Engineering a nanobody against a metal-sulfur cluster assembly factor

The metal-sulfur cluster assembly factor of Pallidibacillus presents a site where exposed aromatic rings lie among small side chains and acidic groups, on helices and an adjoining loop. A binder must cover the nonpolar surface while finding partners for any polar groups it buries.

Target sequence: MTIEDKIYEELKFVFDPEFGVSIVDLGYIYQLHVDEQYNVKITMTCISESVQIQDWLKSGVEFAVASVDGIKSVTVELVSEPKWNPSMMKKSIKNELIGIKEK

Starting nanobody: DVQLVESGGGSVQAGGSLRLSCAASGKTSSIYIMGWFRQAPGKEREGVAAGHTRKGSTYYADSVKGRFTVSLDNAENTVYLQMNSLKPEDTALYYCAALTRRDYQFGPAAVIDYWGQGTQVTVSS

Here is the predicted structure of the unmutated complex.
């Protein structure tokens, strides 16, 4: 497994508090970059405009990435562009969420 | 079941240091994350610091970064919180917390599986 694969594996355990779904499955991770010194930069979004929820998600991403052996630092940038939309979700999760709403 | 027992609280002057301990007993192999919350009078309980028992990674609230250090001794199933450069604002009841699942979020809405009884930290001017 690459270092990037290991990072994504841990990020699966950062959950959006409103949906209870992994931020990876929601498509919140726009970019992941690891430099030669193992400094990680993540560009991500979230649906909520709440500063508290945004800060909470950033802290969870930092904690998850720091759990990968060899990582030197983590920088998380939260962006509003491109605007998140449902097509960014993993297909299986999108179908599950639509089913919950229609019940 | 898991039982959590805190120790190390007390009173100290601003600028001082304290070290909290939390020993876990029972089904401790199920613990993924151990850490600390605190609650000051009239305020909501907040996450302070946490450690991943299997990976060794740590989390810190912004208000304590650079001053507090969390560490784990997996052989003793014990989490520590070294608190340096203490401020009156750090005065609170400090709770040990444990999660039996991998969940990297540590905040007011976190679902915590086990809590300790709490240990008081008082920082005077």

All structures and outcomes here are computed, with binding predicted from modelled interfaces rather than measured. Numbering runs sequentially along each chain, not by an antibody scheme. Every mutation is in the binder, and each variant is built on and compared with the best design so far.

Variant 1. The binder bearing K55H and Y104R is predicted to engage the target far less tightly. Originally, Lys55 in CDR2 touches target Ser67, while Tyr104 in CDR3 hydrogen-bonds to target Glu10 and lies against Phe13, Val14, Phe63 and their neighbors. Arginine may suit this largely nonpolar patch poorly, but the variant yields no reliable pose, and the two effects cannot be separated.

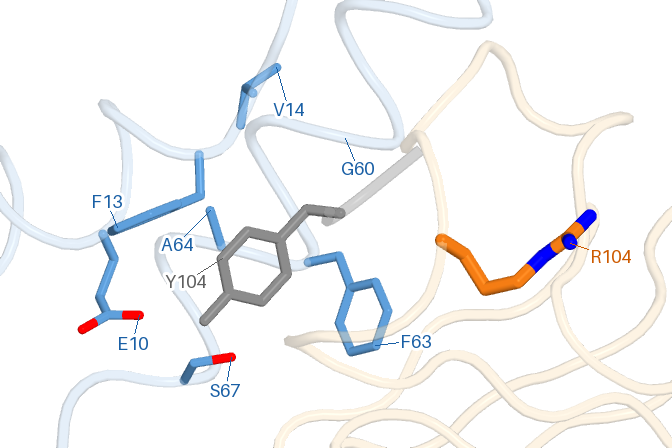
Y104R overlaid on the earlier pose near target Glu10, Phe13 and Phe63, with the old side chain gray, the new one orange and target residues blue. In every panel, a dashed line is a polar contact in that particular model; a bond that most other predictions lack is treated as absent in the text.

Variant 2. The expected effect of S57Y on affinity is strongly detrimental. Ser57 in CDR2 sits against target Phe63 and Ala66 and hydrogen-bonds to Ser67. No dependable structure emerges with tyrosine, whose ring may be too bulky so close to the helix.

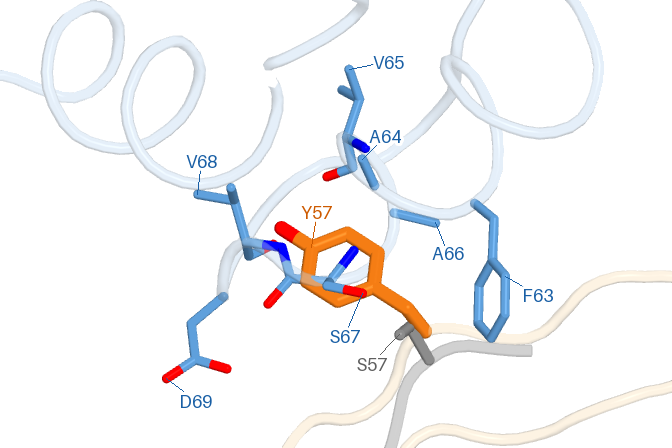
S57Y overlaid on the earlier pose beside target Phe63, Ala66 and Ser67.

Variant 3. Together, D103F and Y104T in CDR3 are computed to be highly unfavorable for binding. Phe103 touches target Phe15, as the aspartate did. Thr104 retains a backbone hydrogen bond to target Phe13, but loses the bond to Glu10 and packs only against Ala64. The vacated surface is a plausible cause, although neither mutation is isolated.

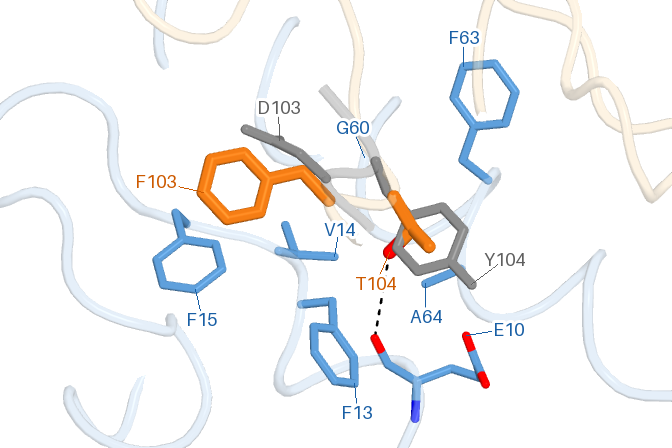
D103F and Y104T among target Glu10, Phe13, Phe15 and Ala64.

Variant 4. Predicted binding with F106S worsens sharply. Phe106 in CDR3 only grazes target Trp56, and the serine variant cannot be placed with confidence. So slight a contact does not explain the loss; perhaps the ring supports the loop's shape.

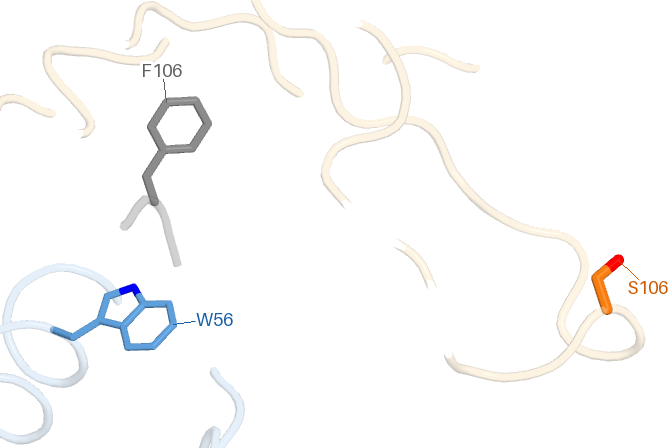
F106S overlaid on the earlier pose near target Trp56.

Variant 5. Swapping in Y59I and R102S is expected to leave a weaker binder. In CDR2, Ile59 still meets target Phe63 but trades Ser59 for Glu62. In CDR3, Ser102 gives up the arginine's salt bridge to target Glu10 and most of its contact with Phe13. Binder Lys55 now pairs with that glutamate, apparently without making up the difference.

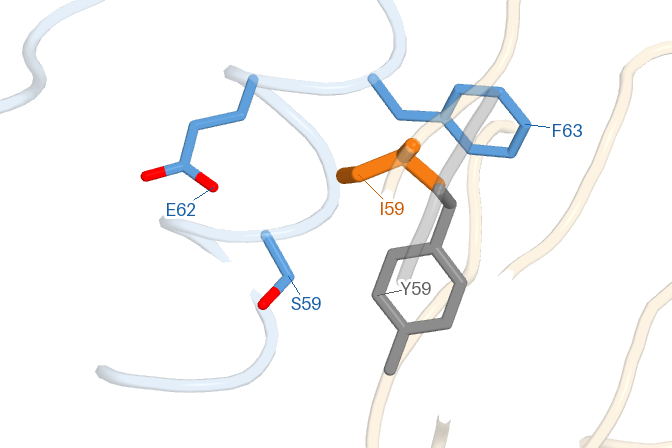
Y59I beside target Ser59, Glu62 and Phe63.

Variant 6. With Y59L and Y104K, the binder is modelled as gripping far less tightly. Both tyrosines had rested on target Phe63, and no credible pose remains without them. A flexible, charged lysine seems a poor substitute for the broad ring at position 104, though either change could contribute.

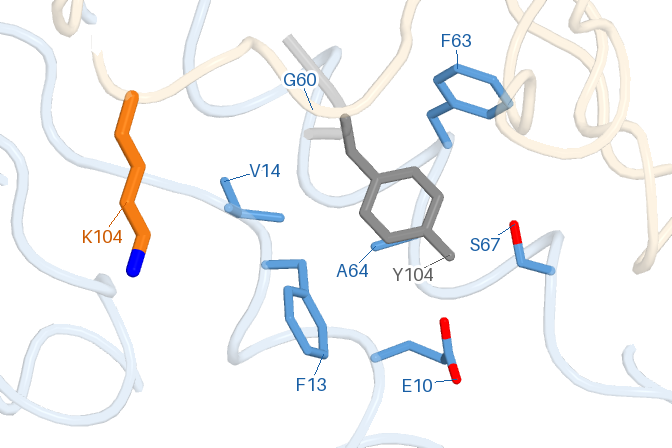
Y104K overlaid on the earlier pose near target Glu10, Phe13 and Phe63.

Variant 7. The predicted effect of R102F on affinity is severely detrimental. Arg102 both pairs with target Glu10 and packs against Phe13. Phenylalanine could offer packing but no charge, which may explain the loss, though its placement is too uncertain to inspect.

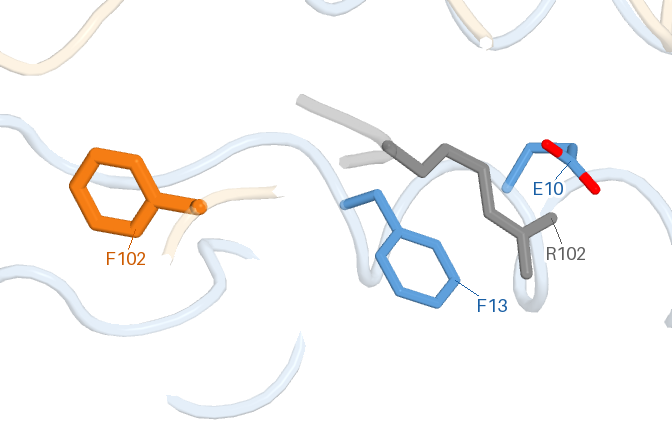
R102F overlaid on the earlier pose beside target Glu10 and Phe13.

Variant 8. Q105N in CDR3 has a favorable computed effect on binding. Gln105 hydrogen-bonds to the backbone of target Phe15 and touches both that residue and Trp56; the shorter asparagine keeps only the packing on Phe15. Elsewhere, binder Glu46 reaches target Trp56, and the backbone of binder Tyr60 bonds to target Ser59. The local contacts do not explain the gain, which may reflect better overall seating. Q105N is carried forward.

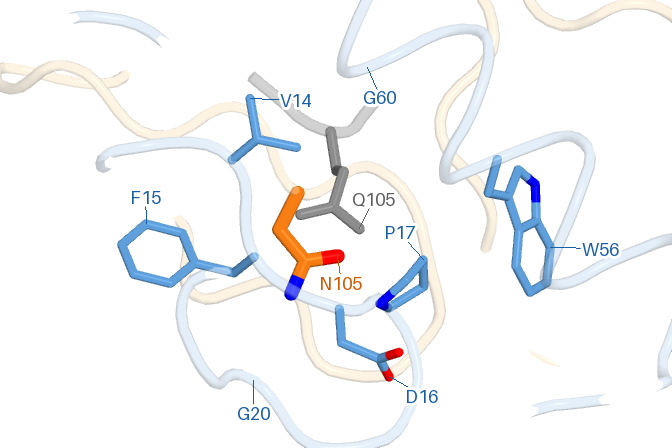
Q105N near target Phe15, Pro17 and Trp56.

Variant 9. Predicted binding with Y59L holds about level. Leucine keeps the tyrosine's contacts with target Ser59 and Phe63 and exchanges Gly60 for Trp56, while nearby contacts come and go. A sizable aliphatic group thus appears adequate, casting suspicion on Y104K in variant 6. With no clear gain, Tyr59 stays.

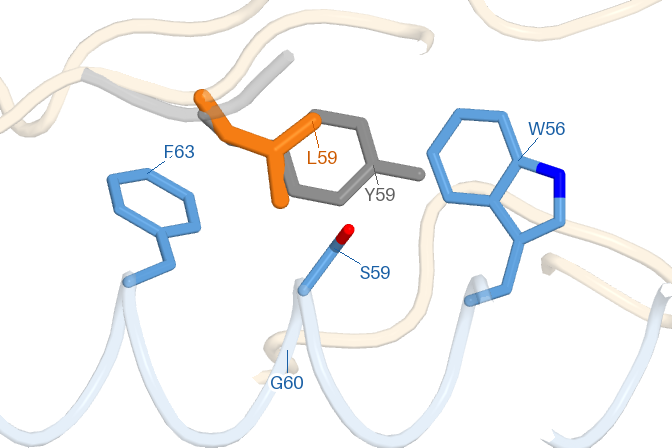
Y59L among target Trp56, Ser59, Gly60 and Phe63.

Variant 10. Introducing S57V and G107L is expected to make a much stronger binder. Val57 forfeits the serine's hydrogen bond to target Ser67 but still packs against Phe63, Ala66 and Ser67. In CDR3, Leu107 rests on target Trp56, which glycine scarcely reached. Binder Asn105 also gains contact with that tryptophan and a hydrogen bond to the target Phe15 backbone. Better burial of nonpolar surface probably helps, but neither mutation can be credited alone. Both are carried forward.

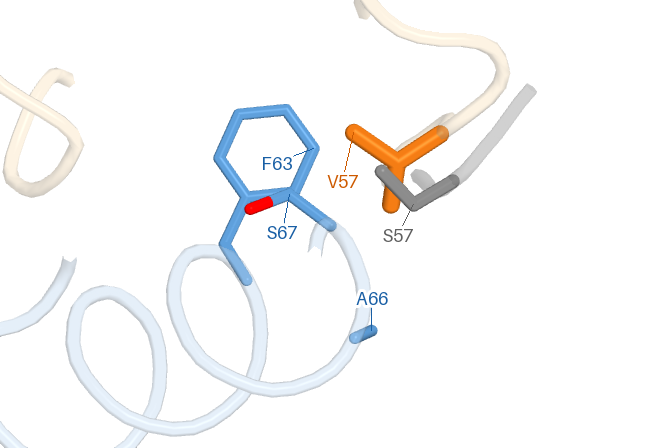
S57V against target Phe63, Ala66 and Ser67.

Variant 11. In this new background, the binder bearing R102F is predicted to engage the target far less tightly. The phenylalanine packs against target Phe13, as the arginine does, but the salt bridge to Glu10 is gone. This supports the inference that position 102 needs its positive charge.

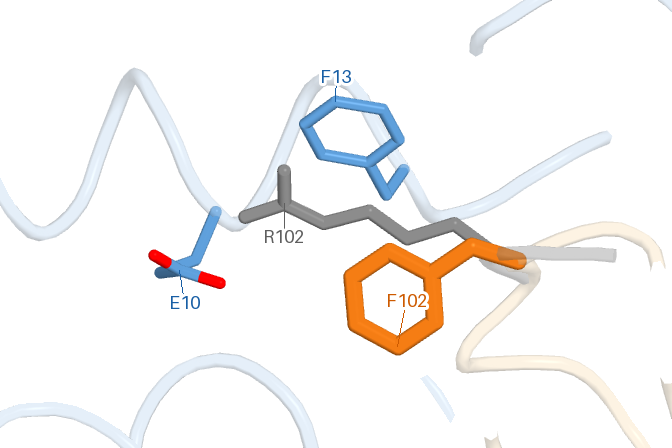
R102F beside target Glu10 and Phe13.

Variant 12. The modelled effect of Y59T on affinity is strongly detrimental. Threonine still touches target Phe63, but binder Phe106 loses its contact with that ring. Since leucine was tolerated earlier, threonine is probably too small or too polar for this position.

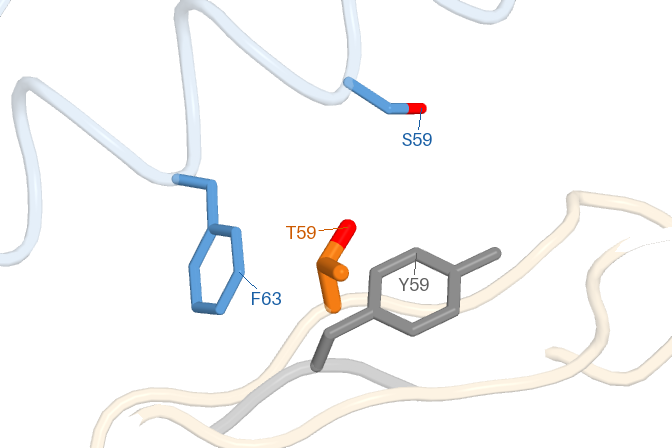
Y59T near target Ser59 and Phe63.

Variant 13. L107T with P108L in CDR3 is computed to be very unfavorable for binding. Thr107 merely brushes target Trp56, which leucine covered, and binder Asn105 loses contact with it too. Leu108 preserves the proline's contacts with target Pro17 and Trp56. Exposure of the tryptophan, loss of the proline's rigidity, or both could be responsible.

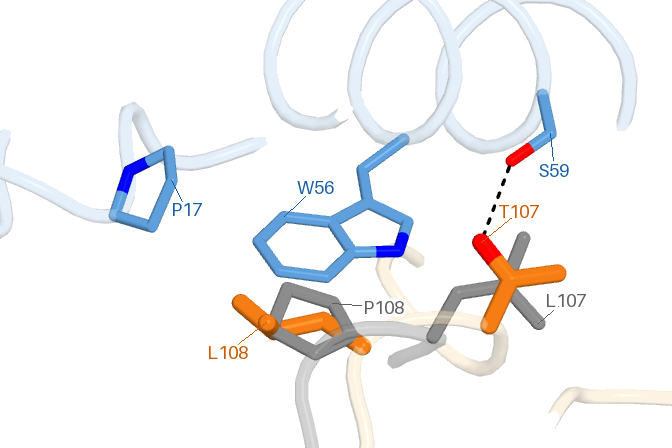
L107T and P108L around target Pro17, Trp56 and Ser59.

Variant 14. Predicted binding with T58I and D103Y deteriorates greatly. Position 58 in CDR2 hardly reaches the target before or after. Tyr103 packs against target Phe13 and Phe15 but lacks the aspartate's hydrogen bond to the Phe15 backbone. The pose shifts, drawing binder Ile33 and Val57 off target Phe63. The added aromatic contact seems not to repay this disruption, whichever mutation causes it.

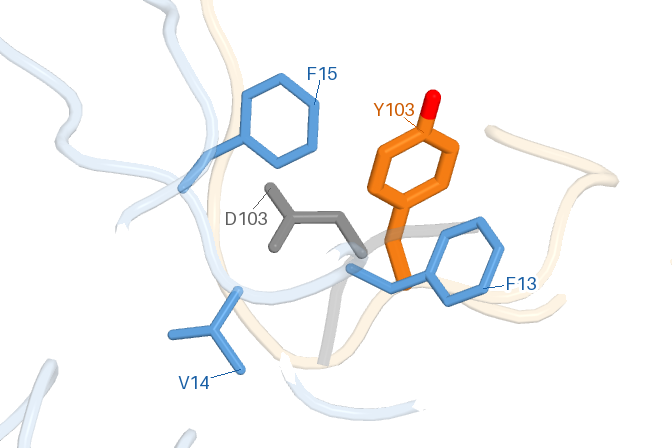
D103Y beside target Phe13, Val14 and Phe15.

Variant 15. Swapping in Y104F is expected to leave a roughly equal binder. Removing the hydroxyl eliminates hydrogen bonds to target Glu10 and Ser67, yet all the packing and the backbone bond to Phe13 persist. The ring therefore appears to matter more than its hydroxyl. Tyr104 is retained.

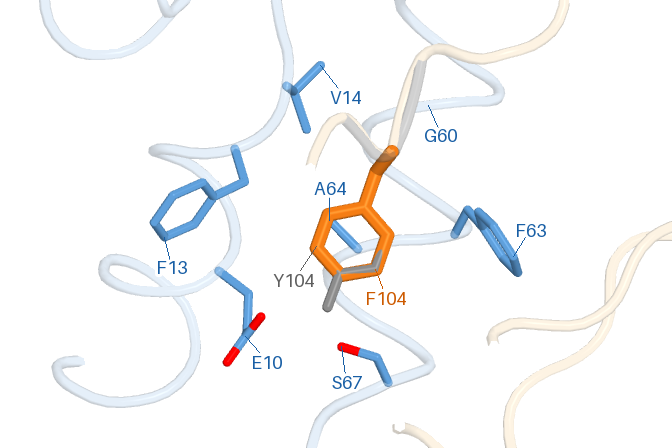
Y104F among target Glu10, Phe13, Phe63 and Ser67.

Variant 16. The binder bearing Y59V and Y104I is predicted to hold the target far less tightly. Two rings that contact target Phe63 give way to smaller, branched side chains, and no trustworthy pose results. Hydrophobicity without sufficient size or the proper shape is probably not enough, though the two effects are confounded.

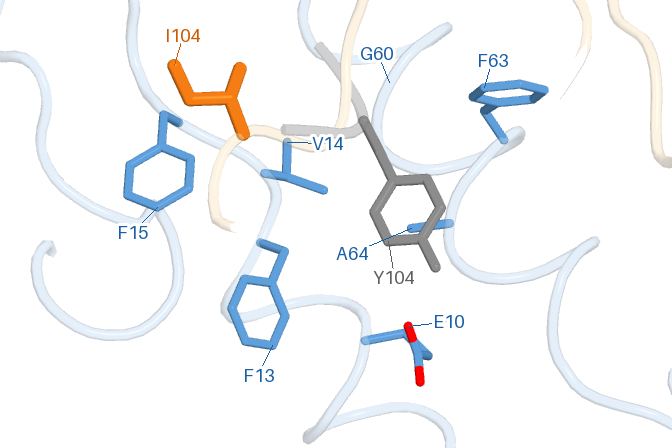
Y104I overlaid on the earlier pose near target Phe13, Val14 and Phe63.

The best design overall is variant 10, which carries S57V, Q105N and G107L. It has a confidently modelled interface and is predicted to bind far better than the starting nanobody.

Final sequence: DVQLVESGGGSVQAGGSLRLSCAASGKTSSIYIMGWFRQAPGKEREGVAAGHTRKGVTYYADSVKGRFTVSLDNAENTVYLQMNSLKPEDTALYYCAALTRRDYNFLPAAVIDYWGQGTQVTVSS

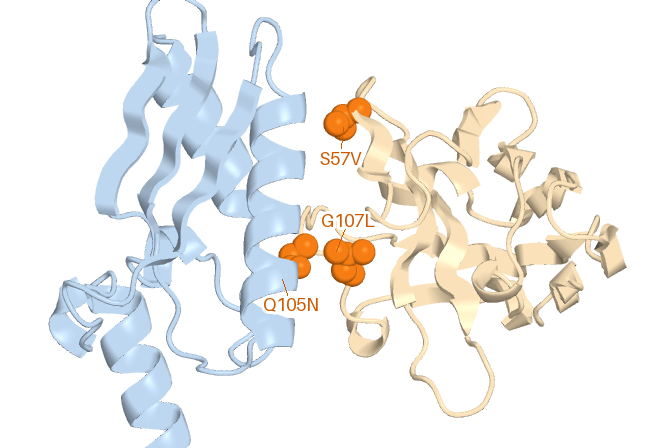
The final complex, with the target pale blue, the binder pale orange and side chains that differ from the start shown as orange spheres.

Against this target, the predictions favor an aromatic ring at binder position 104, spanning target Phe13, Val14 and Phe63, and arginine at 102 to pair with target Glu10. Around target Phe63, they favor a compact residue such as valine at 57, tyrosine or leucine at 59, and phenylalanine at 106. Leu107 and Pro108 of the binder cover target Trp56, while the short polar side chains of Asp103 and Asn105 lie where hydrogen bonds form to the target Phe15 backbone. The predictions argue against bulk at 57, loss of charge at 102, and small polar residues at 59 or 106. On the less certain evidence of paired mutations, they also disfavor nonaromatic residues at 104, aromatic ones at 103, and uncovering target Trp56.